The target was a ribosomal protein eL8/eL30/eS12/Gadd45 domain-containing protein from Bacillales.

Target sequence: MMKSKWTSLLGLATRAGKVISGEELVVREVRSQKAKLVILSNDASANTSKKILDKCSHYHVPVHKVPDRYTLGHAIGKDARVTIAVMDAGFAKSLITLLDES

Starting nanobody sequence, numbered sequentially: EVQLVESGGGLVQPGGSLRLSCAASGFDFSLASMSWVRQAPGKGLEWIGRIRLKGSAEYNPSLKSLVTISRDNSKNTLYLQMNSLRAEDTATYYCAKVWYYDSRNPESLSILGYWGQGTTVTVSS

Backbone model:
């Protein structure tokens, strides 16, 4: 339970320098088309969720929701994060496949 | 640009079967979760089901015995097989691309970002 396939892969992407976190940085990289996948926690505020979902829809960036900010934060070596972006197309494709299965 | 084109609708007798198709283009179909939704005349939208990237599907419990969703990623095509059709199954049927995944609410219509024009199925004697 502590190490699922998608959290392990996200950890690897983080160590490879391919993950950024935080609402403002995620929005910026979505607008620039550098973000290849956005992960959003289910417990993000309504305002944060709407902003992220609207931007990803507009710029055609895939979004996957995950249970909570602690699951997401721990996967990238932090305590809690409500949203992150994956900046590498290869990692993003593999994560999308794993997240769709979970 | 995302395009979804449904086909295969028409007139069918009660008890009959019909297979609908949805041709997809403008995105990587193999990386998209897809849904079918229908709207009977004068009624609201009704979620039919969703199919995952690798082909497993979830269904509206009230329709589960009547429908099967499948996909062929090599042809960028989504399918809806309907059996034992009844007059209440008369509706316009839409395919839709899921724009974000939320496993808690697969039946939510708000996660459907791109829709086809629909194909009409009429079940009548």
């Amino acid at each position: 339970m502590m190490k699922s396939k998608w959290t392990s892969l996200l950890g690897l992407a983080t160590r490879a320098g391919k993950v950024i976190s935080g609402e403002e940085l995620v929005v910026r990289e979505v607008r620039s088309q550098k973000a290849k996948l956005v992960i959003l926690s289910n417990d993000a505020s309504a305002n944060t969720s709407k902003k992220i979902l609207d931007k990803c829809s507009h710029y055609h960036v895939p979004v996957h929701k995950v249970p909570d900010r602690y699951t997401l934060g721990h996967a990238i070596g932090k305590d809690a994060r409500v949203t992150i972006a994956v900046m590498d197309a290869g990692f993003a494709k593999s994560l999308i496949t794993l997240l769709d299965e979970s | 640009e995302v395009q979804l084109v449904e086909s295969g609708g028409g007139l069918v007798q009660p008890g009959g079967s019909l297979r609908l198709s949805c041709a997809a283009s403008g995105f990587d179909f193999s990386l998209a979760s897809m849904s079918w939704v229908r709207q009977a005349p004068g009624k609201g939208l009704e979620w039919i089901g969703r199919i995952r990237l690798k082909g497993s599907a979830e269904y509206n419990p009230s329709l589960k015995s009547l429908v099967t969703i499948s996909r062929d990623n090599s042809k960028n095509t989504l399918y809806l097989q309907m059996n034992s059709l009844r007059a209440e199954d008369t509706a316009t049927y839409y395919c839709a691309k899921v724009w974000y995944y939320d496993s808690r609410n697969p039946e939510s219509l708000s996660i459907l970002g791109y829709w086809g024009q629909g194909t009409t199925v009429t079940v009548s004697s």

All structures and binding effects described here were predicted computationally, and none was measured.

## Mutant 1

Ser33→Asp with Trp99→Phe: a worse predicted binder. In the parent sequence, Ser33 in CDR1 only grazed target Asp100, while Trp99 in CDR3 lay against target helix residues Leu53 and Ser57. The mutant could not be placed reliably on the target. Repulsion between the two aspartates or reduced packing by the smaller ring may have contributed, but the effects were not separable. Neither mutation was kept.

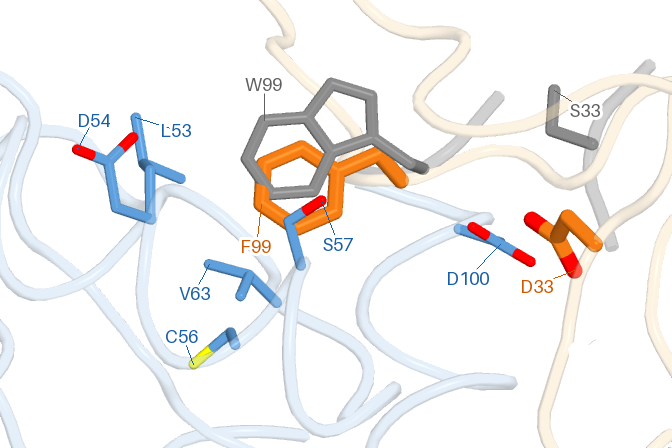
Ser33→Asp and Trp99→Phe with target Leu53, Ser57 and Asp100, showing old side chains in gray, new ones in orange and target residues in blue. In every panel, a dashed line is a polar contact in that particular model; the text counts only contacts that most of the models share.

## Mutant 2

The Tyr100→Phe variant was predicted to bind about as strongly as the parent sequence. Either ring at this CDR3 position contacted target Leu53, Val63 and Lys65, suggesting that the hydroxyl was dispensable. Binder Leu53 gained contact with target Thr97, and binder Trp99 gained contact with target Cys56 and a backbone hydrogen bond to target Val63. However, binder Arg50 lost its salt bridge to target Asp100. The mutation was not adopted.

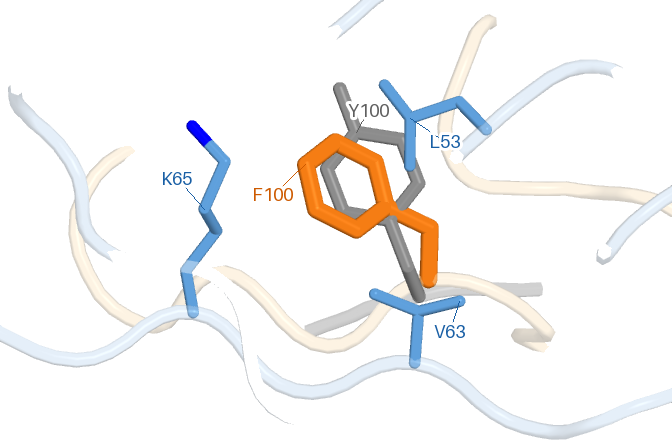
Tyr100→Phe with target Leu53, Val63 and Lys65.

## Mutant 3

Note on Tyr101→Asn: predicted binding stayed about level. Both residues made backbone hydrogen bonds from CDR3 to target strand residues Val63 and Lys65, and this reliance on the main chain probably explained the tolerance. Asn101 also touched target His64, binder Asp102 met target Lys65, and the salt bridge from binder Arg50 was lost. Tyr101 was retained.

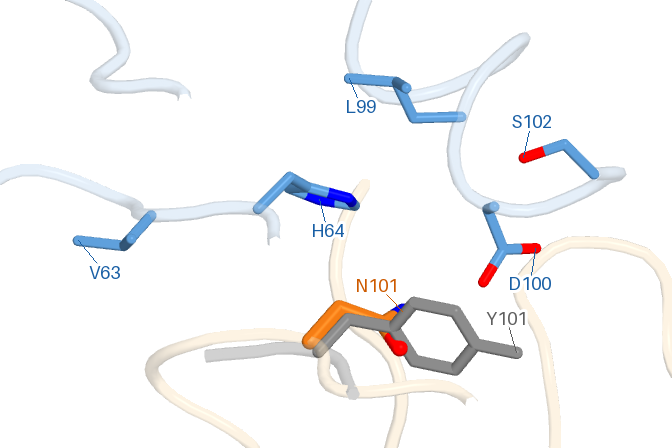
Tyr101→Asn with target residues including Val63 and His64.

## Mutant 4

Trp99→Gln with Pro106→Tyr: a better predicted binder. Of these CDR3 residues, Gln99 kept the contact with target Ser57 but not with target Leu53, and position 106 made no persistent contact before or after. Also lost were the salt bridge from binder Arg50 to target Asp100, the packing of binder Lys54 against target Glu101, and the hydrogen bond from binder Arg104 to target Asn42. These losses did not explain the gain, and neither mutation could be credited alone. Both entered the parent sequence.

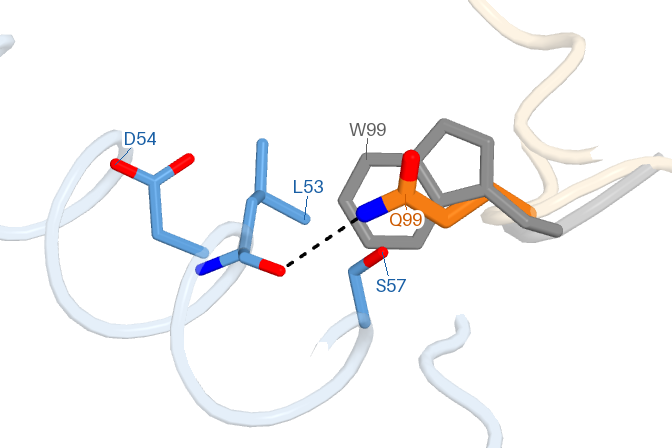
Trp99→Gln with target Leu53, Asp54 and Ser57.

## Mutant 5

The Gln99→Phe variant was expected to bind less strongly. The ring reached target Leu53 and Cys56 as well as Ser57, so broader packing did not make a better design. The site may have preferred a polar amide, which can form hydrogen bonds that a phenyl ring cannot. Gln99 was retained.

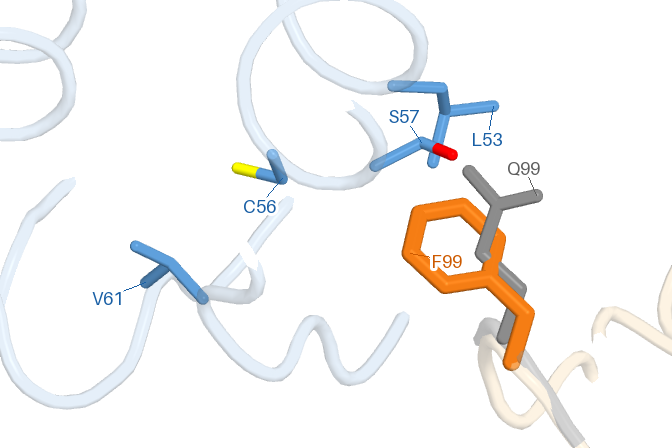
Gln99→Phe with target Leu53, Cys56, Ser57 and Val61.

## Mutant 6

For Ser110→Glu, computed binding was essentially unchanged. Neither side chain at this CDR3 position engaged the target consistently, so the added negative charge presumably had little to attract or repel. The mutation was not carried forward.

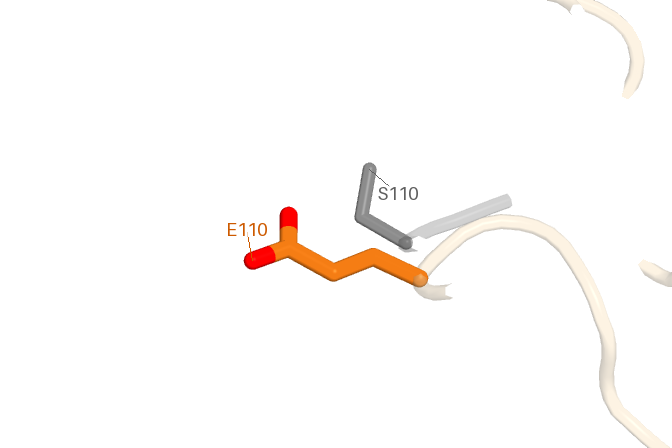
Ser110→Glu, with no target residue near enough to be shown.

## Mutant 7

Gln99→Leu: a poorer binder in the prediction. Leucine rested against target Ser57 just as glutamine had, so the contacts alone did not account for the decline. Because the two are similar in size, the result suggested that polarity or shape mattered more than bulk. The parent sequence kept Gln99.

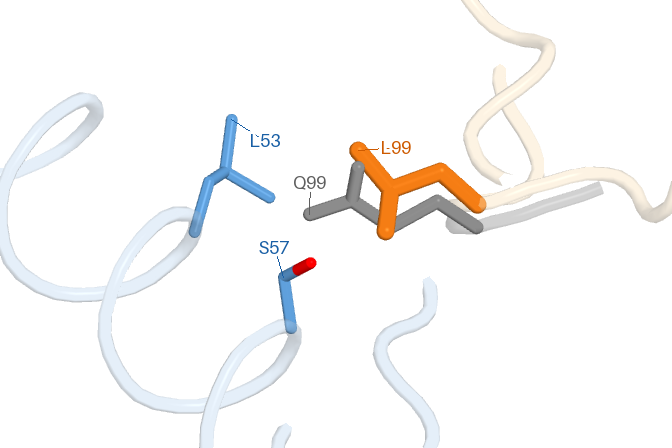
Gln99→Leu with target Leu53 and Ser57.

## Mutant 8

The Tyr100→Phe variant, now made alongside Gln99 and Tyr106, was predicted to bind more strongly. The ring stayed against target Leu53 and Val63 but exchanged its contact with target Lys65 for one with Ser57. Without the hydroxyl, it may have settled better between the target's helix and strand. The same mutation had been neutral in mutant 2, so its benefit appeared to depend on the surrounding sequence. Phe100 joined the parent sequence.

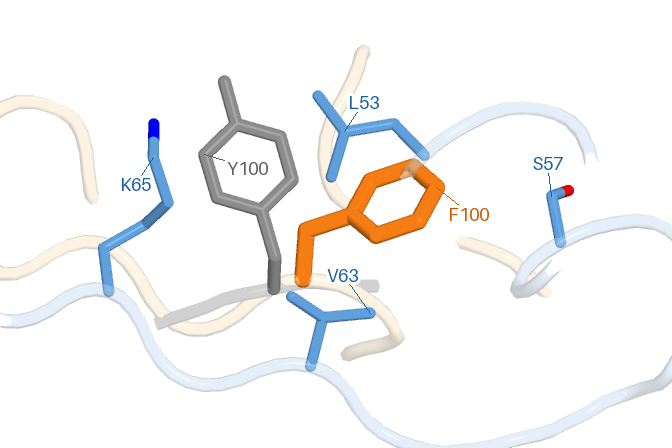
Tyr100→Phe with target Leu53, Ser57, Val63 and Lys65.

## Mutant 9

Note on Gln99→Phe, this time beside Phe100: predicted binding went down. In the updated parent sequence, the Gln99 side chain formed hydrogen bonds to the backbone of target Cys56 and Val61. Phenylalanine lost both, although it preserved the contact with target Ser57 and the main-chain bond to target Val63. New packing of Phe99 against target Leu53 and of Phe100 against target Lys65 apparently did not compensate. The mutation was discarded.

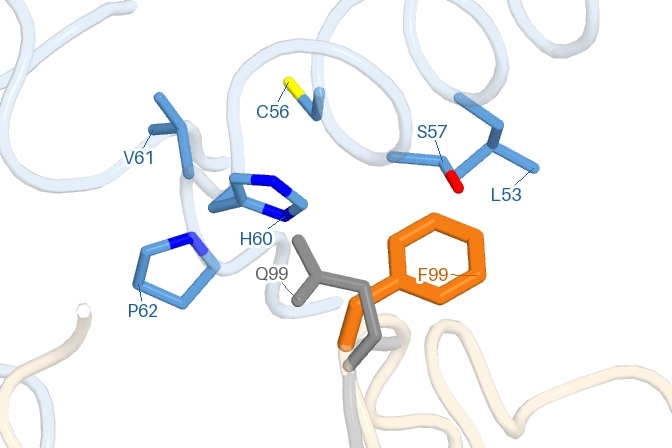
Gln99→Phe with target residues including Leu53, Cys56, Ser57 and Val61.

## Mutant 10

Arg52→Lys with Tyr114→Gly: a far worse predicted binder. In CDR2, lysine still lay against target Asp100 but lacked the hydrogen bond that arginine had made to its backbone. In CDR3, glycine removed both the packing and the hydrogen bond of Tyr114 with target His60. Binder Lys54 regained its packing against target Glu101. Either mutation, or both, could have driven the decline, and neither was kept.

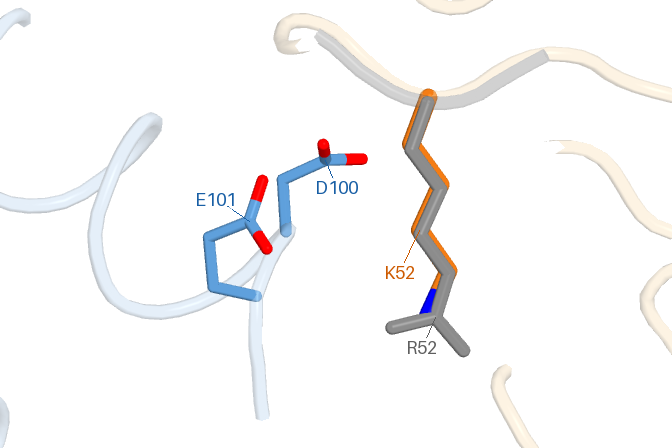
Arg52→Lys with target Asp100 and Glu101.

## Mutant 11

The variant combining binder Leu53→Ile with Phe100→Tyr was expected to bind less strongly. Ile53 in CDR2 maintained the packing and backbone hydrogen bond with target Asp100 and also reached target Ile96, while binder Lys54 came to rest against target Glu101. Tyr100 traded target Ser57 for Lys65, reversing the shift seen in mutant 8. That reversal plausibly contributed, but the effect of isoleucine alone remained unknown. The parent sequence was unchanged.

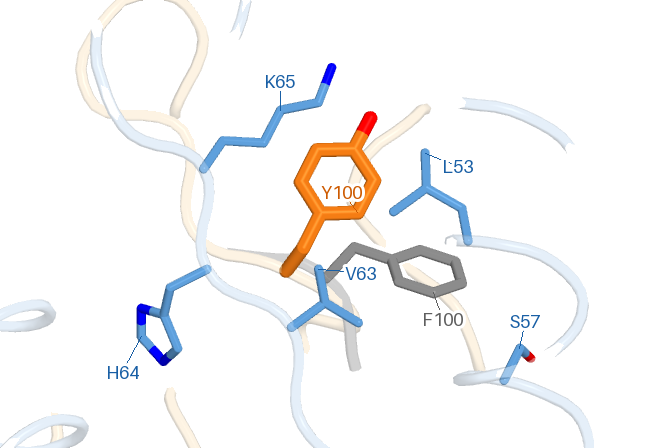
Phe100→Tyr with target Leu53, Ser57, Val63, His64 and Lys65.

## Mutant 12

With Arg52→His, computed binding fell sharply. Histidine still touched target Asp100 and formed a hydrogen bond with it, but the bond to that residue's backbone was gone. The shorter, mostly neutral side chain was probably a poor substitute for a long, positively charged one beside the acidic target residues Asp100 and Glu101. Arg52 was retained.

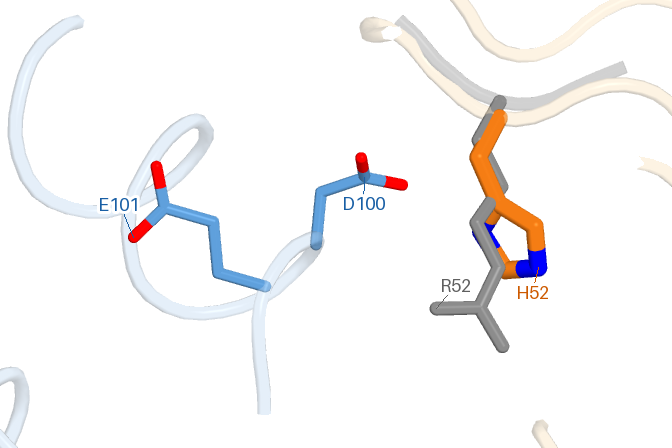
Arg52→His with target Asp100 and Glu101.

## Mutant 13

Asp102→Glu with Tyr114→Ala: a weaker binder as modelled. The longer Glu102 in CDR3 added a salt bridge to the existing contact with target Lys65, and binder Ser33 gained a hydrogen bond to target Asp100. Ala114, however, no longer engaged target His60. That loss may have outweighed the gains, in line with mutant 10, although position 114 was isolated in neither. Both mutations were dropped.

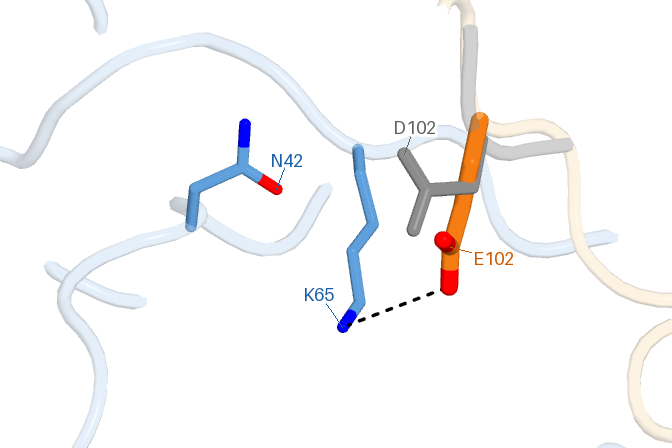
Asp102→Glu with target Asn42 and Lys65.

## Mutant 14

The variant carrying binder Leu53→Tyr and Tyr114→His was predicted to bind much less strongly. In the parent sequence, these positions contacted target Asp100 and His60, respectively. No dependable arrangement of the mutant complex emerged, so its contacts could not be assessed. Crowding by the larger Tyr53 and the shorter reach of His114 were both possible causes. Neither mutation was adopted.

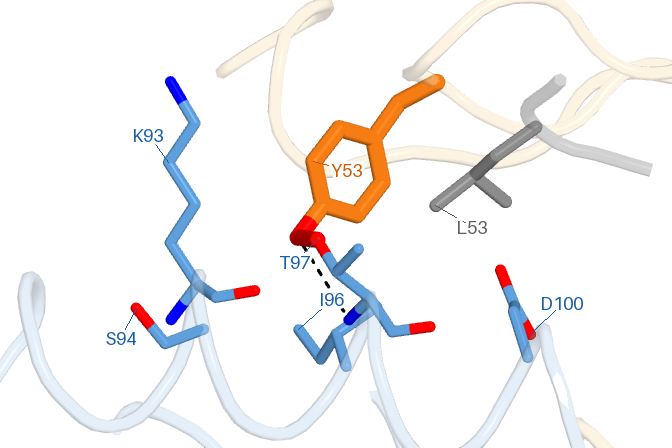
Binder Leu53→Tyr with target residues including Lys93, Ile96, Thr97 and Asp100.

## Mutant 15

Note on Arg52→Lys alone: predicted binding went down. Lysine preserved the positive charge and the packing against target Asp100, but not the hydrogen bond to its backbone. Binder Lys54 also lost its salt bridge to target Glu101. Charge therefore seemed insufficient without the geometry of arginine's guanidinium group. The decline was milder than in mutant 10, suggesting that Tyr114→Gly had added a cost there. Arg52 stayed.

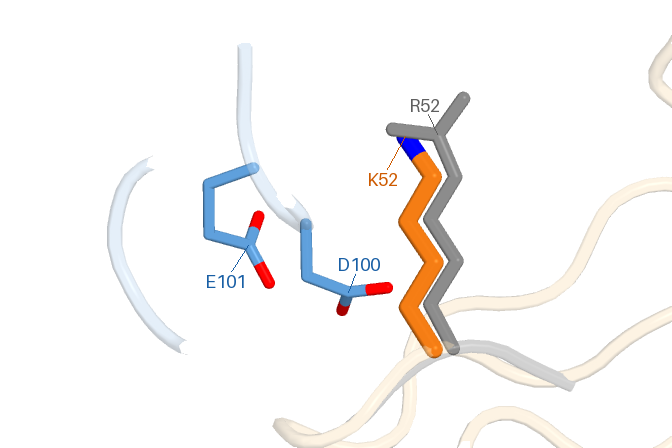
Arg52→Lys with target Asp100 and Glu101.

## Mutant 16

Gln99→Val: a far worse predicted binder. The hydrogen bonds to target Cys56, Val61 and Val63 and the packing against target Ser57 gave way to a marginal contact with Val63. The salt bridge from binder Lys54 to target Glu101 also disappeared. Valine lacks an amide, and its branching close to the main chain may have disturbed the backbone pairing as well. Gln99 was retained.

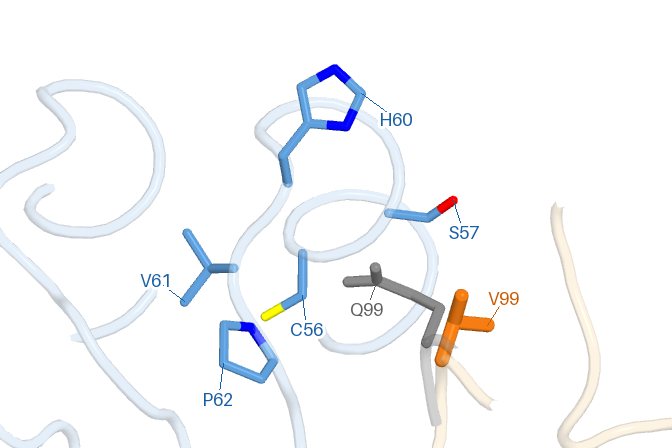
Gln99→Val with target Cys56, Ser57, His60, Val61 and Pro62.

## Mutant 17

The Ile111→Leu variant was expected to bind more strongly. Neither residue at this CDR3 position made lasting contact with the target, so direct interactions did not explain the gain. An indirect effect on the shape of the loop was possible. The mutation was kept.

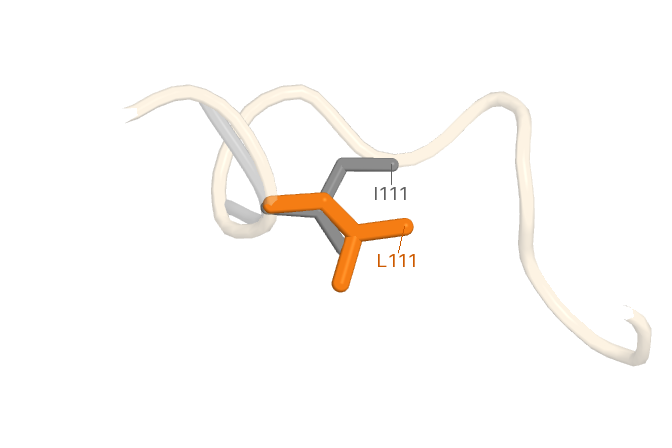
Ile111→Leu, with no target residue near enough to be shown.

## Best design and predicted preferences

The best design carried Trp99→Gln, Tyr100→Phe, Pro106→Tyr and Ile111→Leu. It was predicted to be a far better binder than the starting nanobody, with moderate confidence in the modelled interface.

Final sequence: EVQLVESGGGLVQPGGSLRLSCAASGFDFSLASMSWVRQAPGKGLEWIGRIRLKGSAEYNPSLKSLVTISRDNSKNTLYLQMNSLRAEDTATYYCAKVQFYDSRNYESLSLLGYWGQGTTVTVSS

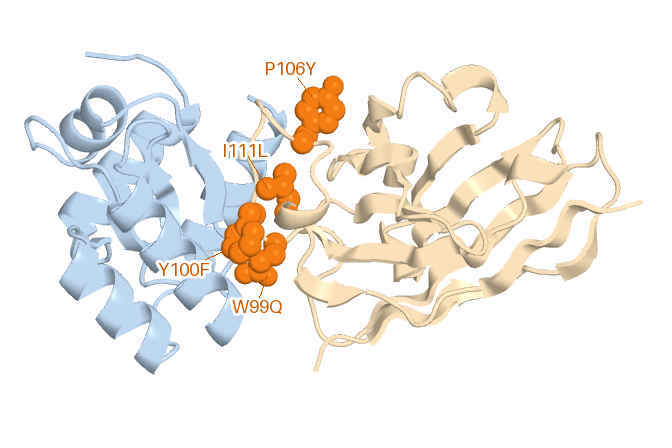
The final complex, with the target in pale blue, the binder in pale orange and side chains that differ from the start as orange spheres.

The predictions favored a CDR3 that paired its backbone, at positions 99 and 101, with target strand residues Val63 and Lys65. Glutamine suited position 99, apparently because its amide reached the backbone of target Cys56 and Val61. With Gln99 and Tyr106 present, phenylalanine was preferred to tyrosine at position 100, against target Leu53, Ser57 and Val63. Position 101 tolerated asparagine in the starting design.

In CDR2, the predictions favored arginine at position 52, which joined binder Leu53 in holding target Asp100. An aromatic, hydrogen-bonding Tyr114 against target His60 also appeared worth keeping, although it was only ever changed together with another residue. Binder Leu31, Asp102 and Arg104 completed the interface at target Lys93, Lys65 and Asn42, respectively, and leucine was favored at position 111 despite lacking a stable contact.

The predictions disfavored phenylalanine, leucine and especially valine at binder position 99, and lysine and especially histidine at position 52. Additional packing or a new salt bridge did not improve predicted binding when it came with the loss of the hydrogen bonds made by binder Gln99 or Tyr114.